The target is a LEA type 2 family protein from Gammaproteobacteria, possibly a single domain of it.

Target sequence: MAHFIHRLIQLTALCALLSACAGITYHAEPPQISLNNLRLVDAQLFEQHYELTLRVQNTNDTPLYIKGLSYQLTINGTEFAHGVSQHAIDIAPYAEQFVTVSLISNTLGVIQQIQQVSQSNQQAVHFSLSGNISMGAINLATPLYSVPFRKEGAINLADLMPVKGTN

Starting binder sequence: LSEEQLEQIEEASLEFIAFSRRKIRQAAEAIERYLRQRRRMRERGESTRERERRLRERLRERLRLIVAQIKANYLALLILIYIIINN

Here is the predicted structure of the unmutated complex.
Amino acid sequence: MAHFIHRLIQLTALCALLSACAGITYHAEPPQISLNNLRLVDAQLFEQHYELTLRVQNTNDTPLYIKGLSYQLTINGTEFAHGVSQHAIDIAPYAEQFVTVSLISNTLGVIQQIQQVSQSNQQAVHFSLSGNISMGAINLATPLYSVPFRKEGAINLADLMPVKGTN
Amino acid sequence: LSEEQLEQIEEASLEFIAFSRRKIRQAAEAIERYLRQRRRMRERGESTRERERRLRERLRERLRLIVAQIKANYLALLILIYIIINN
């Protein structure tokens, strides 16, 4: 009886070890994401539609398979726009791709955000692009996993305004 | 700043100006519609204080949305200028 239970425990542990090895996940470094372009493509009464072009760099010696992106663009800590993309992207080792995705802003949300900026009396606009990258394996059978990303910047409004009064 | 960066900023600024002019025209059209609707309501004897207030509030909301769209595109332009300068 005790020898049977001990054997069962050993077999269970062996199966767990084999399952861990068979479940090797991708440990690739996250892709590097930077903003390449942002433009307004359509303005509807309650929604603005933008195209965001991202530069996505693979810093690994193996291919990266991106299955989707979710992202939001915040300005001064408040959401300005968001979107999702399910366009699959394959990036060769040490290569980059430019990916164009959609963003949507809500007009009423923009009104509230502008009031926030005016009330704060800030001279700089801080923005961040953040989200998650849905990653795949070399083959389609491997489970997807998610990697967060974040990029920030600031624009000083004082640097942009001093010339307007000369003409 | 390089010559190419300055050209990209100028092009983006001109597109913003063109968009803003289109939105200003939309605001002018909204005001004209309001004045027409108010005139018709008064000519038909349907004008009350509440009905004129509702009509005026609809115009105000429409104009707020148009201005918000200009401001949203301005914020997007600022981010684009940052991108151009830092690329």
């Amino acid at each position: 009886m005790a020898h049977f239970i001990h054997r069962l425990i050993q077999l269970t542990a062996l199966c767990a070890l084999l399952s861990a090895c068979a479940g090797i996940t991708y440990h690739a470094e996250p892709p590097q994401i930077s903003l390449n372009n942002l433009r307004l493509v359509d303005a509807q009464l309650f929604e603005q539609h933008y195209e965001l072009t991202l530069r996505v760099q693979n810093t690994n010696d193996t291919p990266l398979y991106i299955k989707g992106l979710s992202y939001q663009l915040t300005i001064n800590g408040t959401e300005f726009a968001h979107g999702v993309s399910q366009h699959a992207i394959d990036i060769a080792p040490y290569a980059e791709q430019f990916v164009t995705v959609s963003l949507i802003s809500n007009t009423l949300g923009v009104i509230q955000q502008i009031q926030q900026v005016s009330q704060s009396n800030q001279q700089a606009v801080h923005f961040s692009l953040s989200g998650n990258i849905s990653m795949g394996a070399i083959n389609l059978a491997t489970p997807l996993y998610s990697v967060p990303f974040r990029k920030e910047g600031a624009i000083n409004l004082a640097d942009l305004m001093p010339v307007k009064g000369t003409n | 700043l390089s010559e190419e960066q300055l050209e990209q900023i100028e092009e983006a600024s001109l597109e913003f100006i063109a968009f803003s002019r289109r939105k200003i025209r939309q605001a002018a059209e909204a005001i004209e519609r309001y004045l027409r609707q108010r005139r018709r309501m008064r000519e038909r004897g349907e004008s009350t204080r509440e009905r004129e207030r509702r009509l005026r509030e609809r115009l105000r909301e429409r104009l707020r949305l148009i201005v918000a769209q200009i401001k949203a595109n301005y914020l997007a332009l600022l981010i684009l200028i940052y991108i151009i300068i830092n690329n």

Every structure and outcome described here is a computed prediction, and none has been measured in a laboratory.

## Variant 1: Asn73Trp + Ile79Thr

The starting design is the first baseline. On its second helix, Asn73 touches target Leu40, and Ile79 sits among target Leu38, Leu73, Ile75 and Phe127.

Predicted binding is much weaker, and no reliable binding arrangement emerges. Tryptophan may be too bulky, or threonine too small and polar for the hydrophobic cluster.

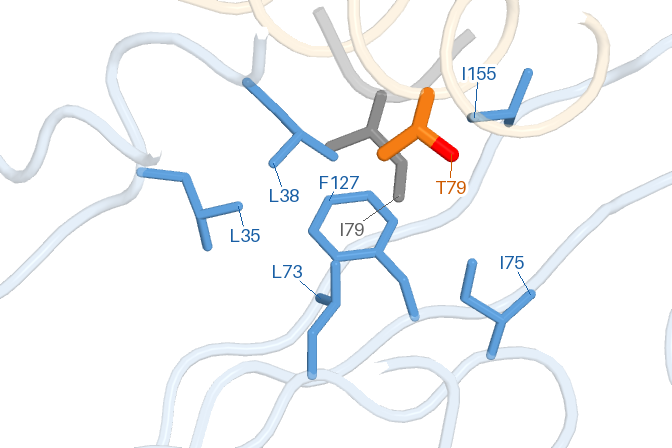
Ile79Thr near target Leu38, Leu73, Ile75 and Phe127, with the old side chain gray, the new one orange and target residues blue. Each close-up shows one of several predicted models, with close polar atoms joined by dashes; the description keeps to bonds found in a majority of the models.

## Variant 2: Asn73Ala + Ala76Leu

Binder Asn73 lies against target Leu40, while Ala76, a helical turn away, touches target Tyr50.

The pair weakens predicted binding. Leu76 reaches target Leu38, Arg39 and Leu40 as well, but Ala73 only grazes Leu40, and binder Leu75 and Ile79 lose contact with target Phe80 and Leu73, respectively. Leucine may be wedging the helix outward.

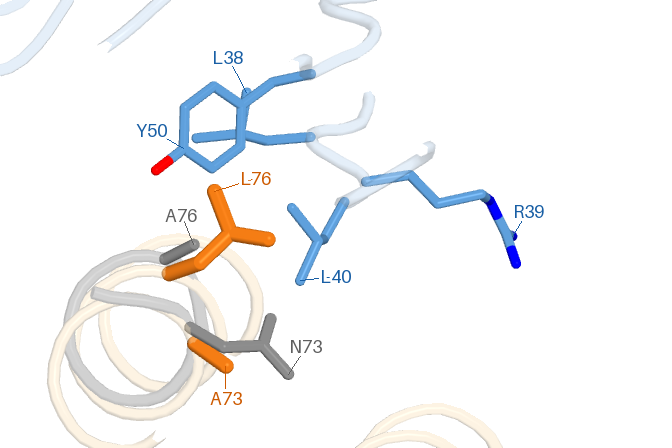
Ala76Leu and Asn73Ala with target Leu38, Arg39, Leu40 and Tyr50.

## Variant 3: Ala76Val

Binder Ala76 meets only Tyr50, on a target strand.

Predicted binding is stronger, and this variant becomes the baseline. Val76 keeps Tyr50 and adds target Leu38, Arg39 and Phe80. Its compact branch apparently fills spare room without displacing neighboring contacts.

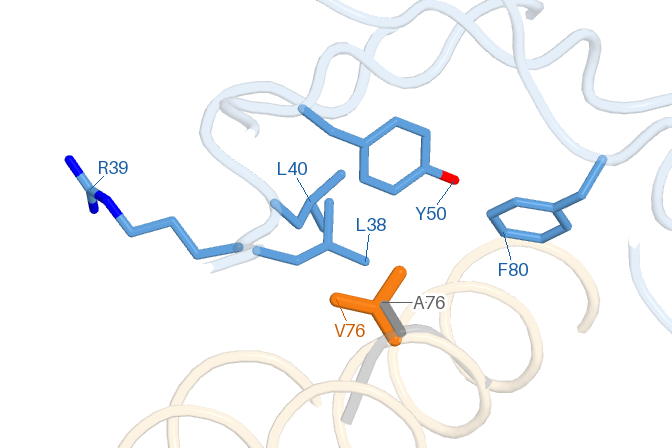
Ala76Val amid target Leu38, Arg39, Tyr50 and Phe80.

## Variant 4: Asn73Ser

Binder Asn73 rests on target Leu40.

With serine, predicted binding weakens. Ser73 hardly reaches Leu40, and binder Leu75 and Ile79 slip from target Phe80 and Ile75, respectively. Asparagine's extra length seems to help seat the helix.

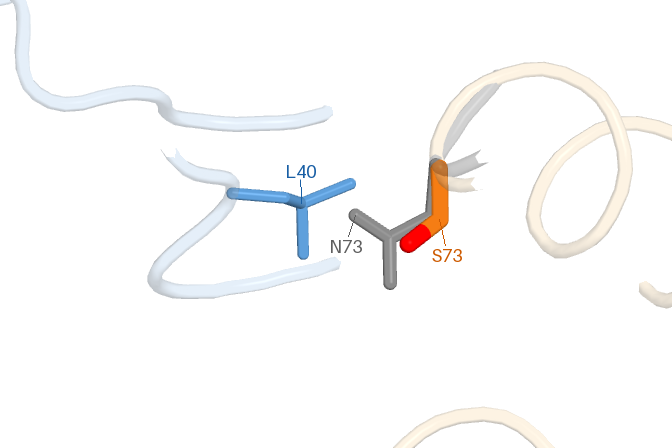
Asn73Ser beside target Leu40.

## Variant 5: Phe19Ile + Leu75Phe

Phe19, on the binder's first helix, covers target Leu40 and Ala43. Binder Leu75 contacts target Ile75 and Phe80.

The result is weaker predicted binding. Ile19 loses Ala43, while Phe75 keeps the same partners. Binder Leu78 gains target Val125, but contacts with target Asn37, Arg39 and Gln48 disappear. Either the shorter reach at 19 or the bulk at 75 could be shifting the binder.

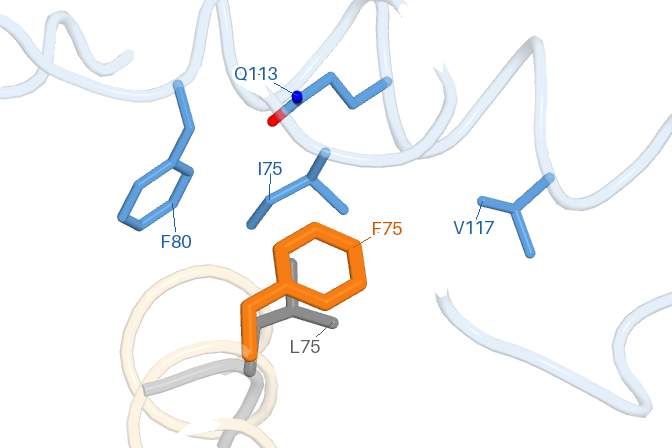
Leu75Phe with target Ile75, Phe80, Gln113 and Val117.

## Variant 6: Phe19Leu + Gln69Arg

Binder Phe19 lies over target Leu40 and Ala43. Binder Gln69 hydrogen-bonds to the backbone of target Gln44 and Leu45 and touches Gln48.

Predicted binding falls sharply, leaving no trustworthy model of the complex. Arginine is longer and cannot accept hydrogen bonds as an amide does, though losing the ring at 19 may also matter.

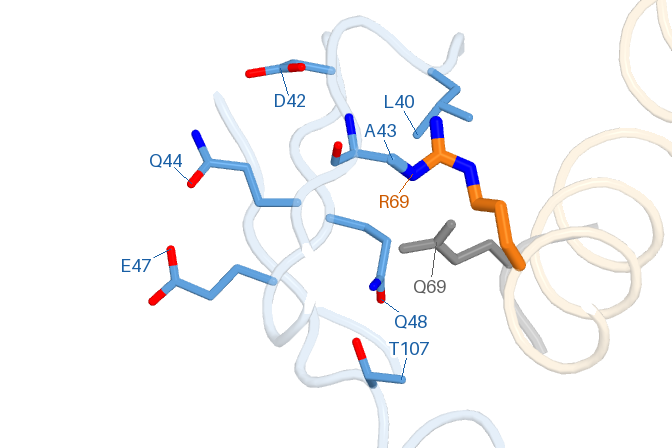
Gln69Arg near target Ala43, Gln44, Glu47 and Gln48.

## Variant 7: Asn73Phe + Asn87Tyr

Binder Asn73 touches target Leu40, and the terminal Asn87 hydrogen-bonds to the backbone of target Leu35.

The variant is predicted to bind far more weakly, and its placement is uncertain. As in variant 1, a ring at 73 may cause crowding, but the effect of Tyr87 cannot be separated.

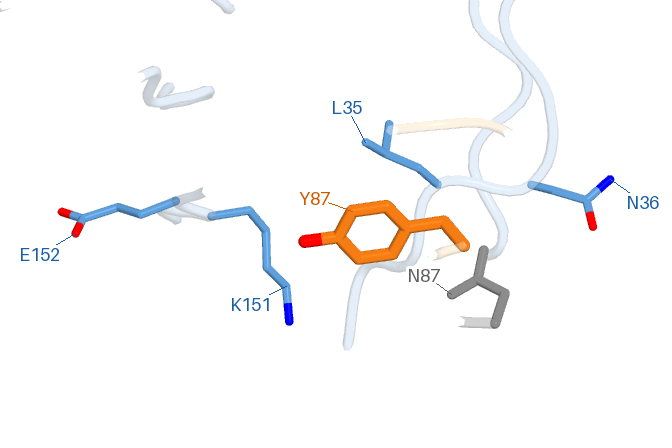
Asn87Tyr near target Leu35, Asn36, Lys151 and Glu152.

## Variant 8: Leu65Met

Binder Leu65 nestles against the target loop residues Leu45 and Phe46, and against Thr107 on a helix.

Predicted binding is essentially unchanged, so the baseline keeps leucine. Met65 has the same partners, suggesting that a flexible hydrophobic chain of similar size serves equally well.

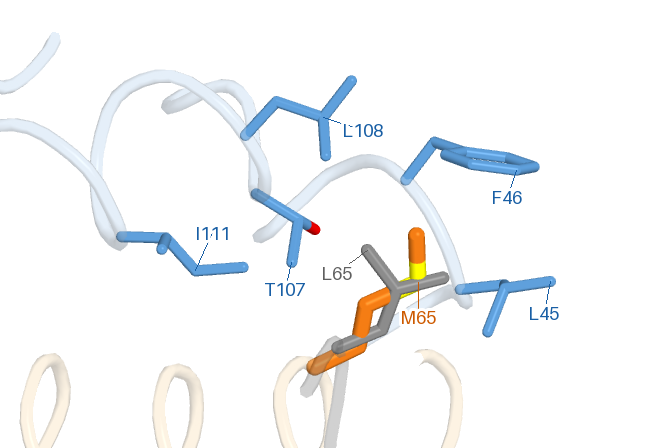
Leu65Met with target Leu45, Phe46 and Thr107.

## Variant 9: Ala72Arg

Binder Ala72 faces target Phe80 and Val110.

Predicted binding becomes much weaker. Arg72 retains both contacts and adds hydrogen bonds to target Ser105 and the Phe80 backbone. However, binder Arg62, Gln69 and Asn73 lose their packing against target Leu45, Gln48 and Leu40, respectively. The new bonds probably cannot repay forcing a long, charged side chain into a tight site.

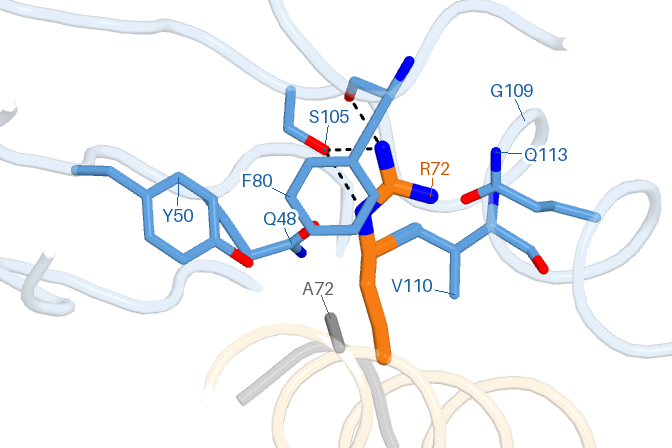
Ala72Arg among target Phe80, Ser105 and Val110.

## Variant 10: Leu65Tyr + Ile79Val

Binder Leu65 contacts target Leu45, Phe46 and Thr107, while Ile79 fills the cluster of target Leu38, Leu73, Ile75 and Phe127.

Together the mutations greatly weaken predicted binding. Tyr65 extends to target Leu108 and Ile111, but Val79 loses Leu73 and Ile75, and binder Val76 leaves target Arg39. An underfilled cluster is a plausible cause, as is crowding by tyrosine.

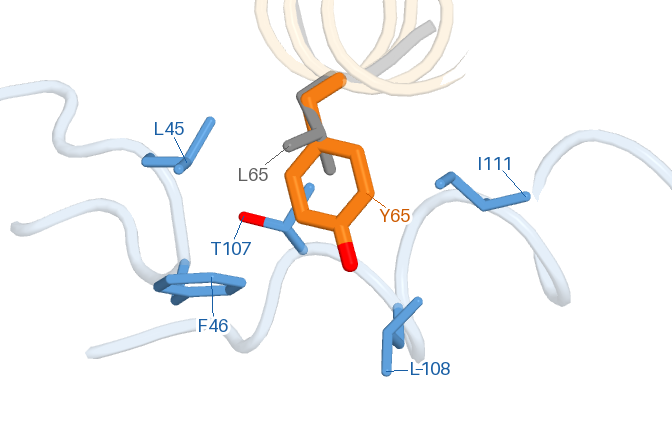
Leu65Tyr with target Leu45, Phe46, Thr107, Leu108 and Ile111.

## Variant 11: Arg62Tyr + Asn87Gln

Binder Arg62 leans on target Leu45, and Asn87 bonds to the backbone of target Leu35.

Weaker binding is predicted. Tyr62 still meets Leu45, but Gln87 loses the hydrogen bond and only brushes target Leu35 and Lys151. Binder Val76 also loses target Arg39. The longer amide may be poorly spaced for the bond, although Tyr62 could contribute.

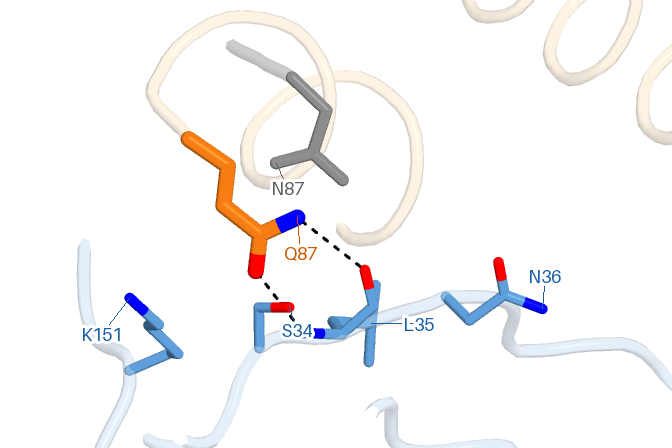
Asn87Gln near target Leu35, Asn36 and Lys151.

## Variant 12: Arg56Glu + Val76Leu

Binder Arg56 has no lasting target contact, whereas Val76 touches target Leu38, Arg39, Tyr50 and Phe80.

Predicted binding drops steeply. Glu56 remains out of contact, and Leu76 keeps only Leu38 and Tyr50. Binder Leu75 and Ile79 suffer the same losses as in variant 2, which suggests that leucine is oversized here, though the charge reversal may add to the effect.

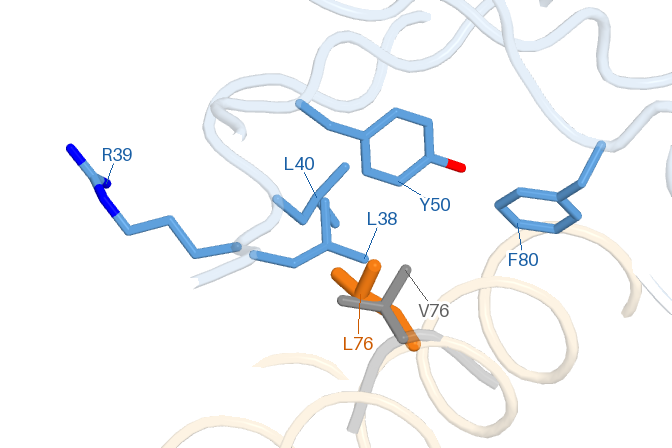
Val76Leu with target Leu38, Arg39, Tyr50 and Phe80.

## Variant 13: Ala72Ile + Leu78Ile

Binder Ala72 sits against target Phe80 and Val110, and Leu78 against target Leu157.

This combination has much weaker predicted binding. Ile72 adds target Gln48 and Thr107, and Ile78 adds Ile155, yet binder Gln69, Leu75 and Val76 each give up a partner. Given variant 9, excess bulk at 72 is the likelier explanation.

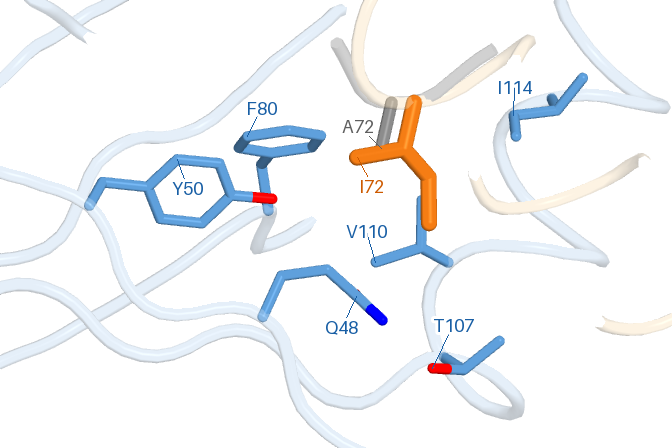
Ala72Ile among target Gln48, Phe80, Thr107 and Val110.

## Variant 14: Arg64Glu + Leu80Gln

Binder Arg64 only skims target Ile111 and Gln115, and Leu80 lies against target Asn37.

Predicted binding strengthens, and both mutations enter the baseline. Glu64 settles against Ile111, while Gln80 touches target Leu38 and hydrogen-bonds to its backbone, although binder Ile79 loses target Ile75. An amide may suit this polar stretch of strand better than leucine, but either mutation could supply the gain.

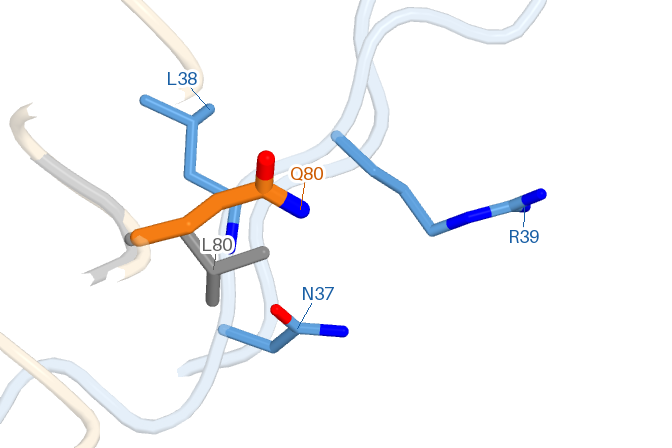
Leu80Gln beside target Asn37, Leu38 and Arg39.

## Variant 15: Glu64Lys + Ala68Ser

Binder Glu64 and Ala68 both touch Ile111 on a target helix.

Binding is predicted to be weaker. Both new residues still reach Ile111, so the contacts do not explain the decline. A hydroxyl may be unwelcome on this hydrophobic surface, or the charge at 64 may matter.

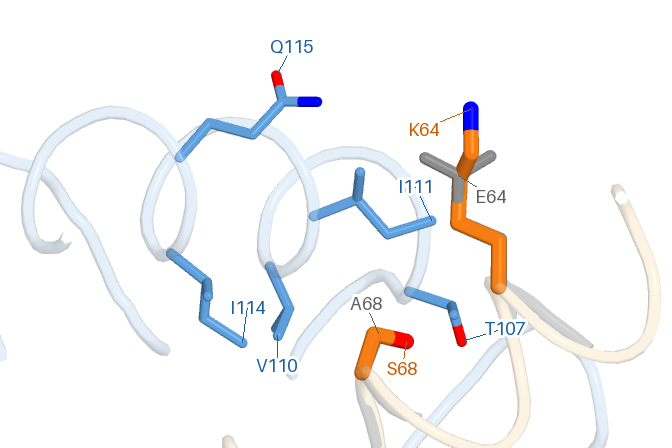
Ala68Ser and Glu64Lys near target Val110, Ile111, Ile114 and Gln115.

## Variant 16: Gln8Arg + Gln69Asn

Gln8, on the binder's first helix, makes no steady target contact. Binder Gln69 bonds to the backbone of target Gln44 and Leu45 and touches Gln48.

Stronger predicted binding makes this the new baseline. Arg8 also lacks steady contact. Asn69 keeps the Gln44 bond and trades the Leu45 bond for one to Gln48. Binder Ile79 regains target Ile75, and Gln80 switches its bond to target Asn37. The shorter amide may seat the helix better, though it is not tested alone.

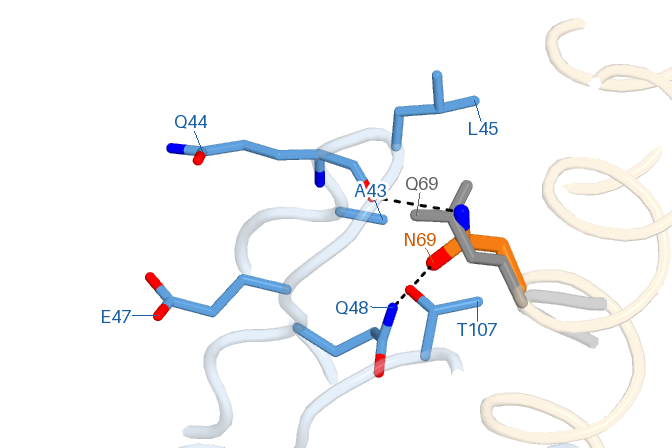
Gln69Asn with target Gln44, Leu45 and Gln48.

## Variant 17: Ile81Gly

Ile81, on the binder's second helix, has no persistent target partner.

Predicted binding stays about level, and the baseline retains isoleucine. Gly81 gains no steady contact, so this side chain seems to contribute little to recognition.

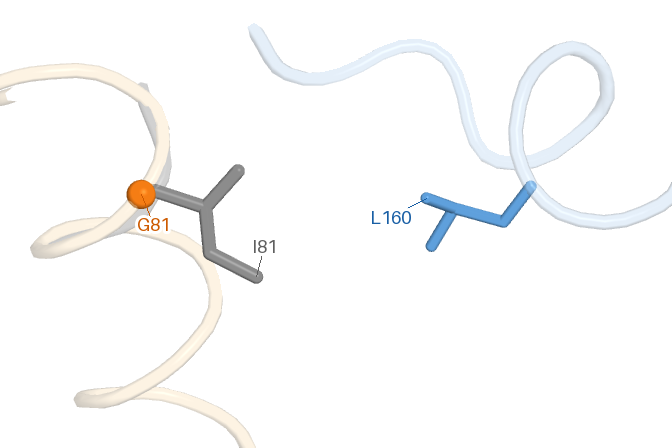
Ile81Gly near target Leu160.

## What the target favors

The best design is variant 16, carrying Gln8Arg + Arg64Glu + Gln69Asn + Ala76Val + Leu80Gln. Its interface is modelled with confidence, and its predicted binding is much stronger than that of the starting design.

Final binder sequence: LSEEQLERIEEASLEFIAFSRRKIRQAAEAIERYLRQRRRMRERGESTRERERRLRERLRERLELIVANIKANYLVLLIQIYIIINN

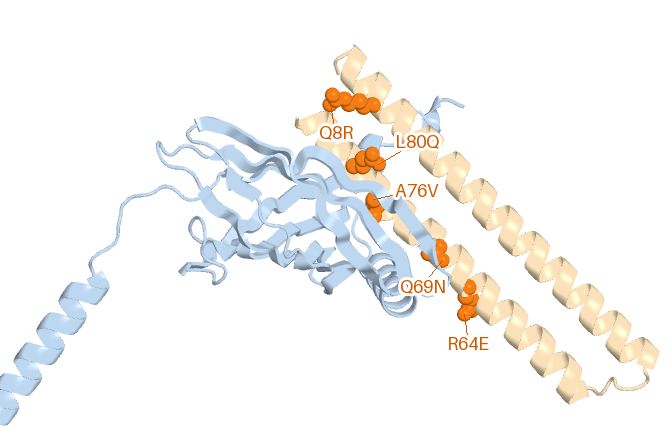
The final complex, with the target pale blue, the binder pale orange and side chains that differ from the start as orange spheres.

The predictions favor a helix with closely sized hydrophobic side chains along its center: alanine at binder position 72 against target Phe80 and Val110, valine at 76 by Leu38 and Tyr50, and isoleucine at 79 in the cluster around Phe127. Leucine or methionine suits position 65. Binder Phe19, Ala68 and Leu75 are worth keeping, though they are changed only in pairs. Binder Tyr82 and Ile83 extend the interface over the target's strands but are untested.

Around this core, the predictions favor amides of suitable length: binder Asn69 for target Gln44 and Gln48, Asn73 against Leu40, Gln80 for Asn37, and Asn87 for the Leu35 backbone. Of these, only position 73 is tested alone. Glutamate at 64 accompanies a predicted gain, also as part of a pair.

Predicted binding is weaker in variants with bulk at 72, leucine at 76, a smaller residue at 79, arginine at 69, or a tiny or aromatic residue at 73. Extra contacts from a larger side chain tend not to help when its neighbors lose theirs.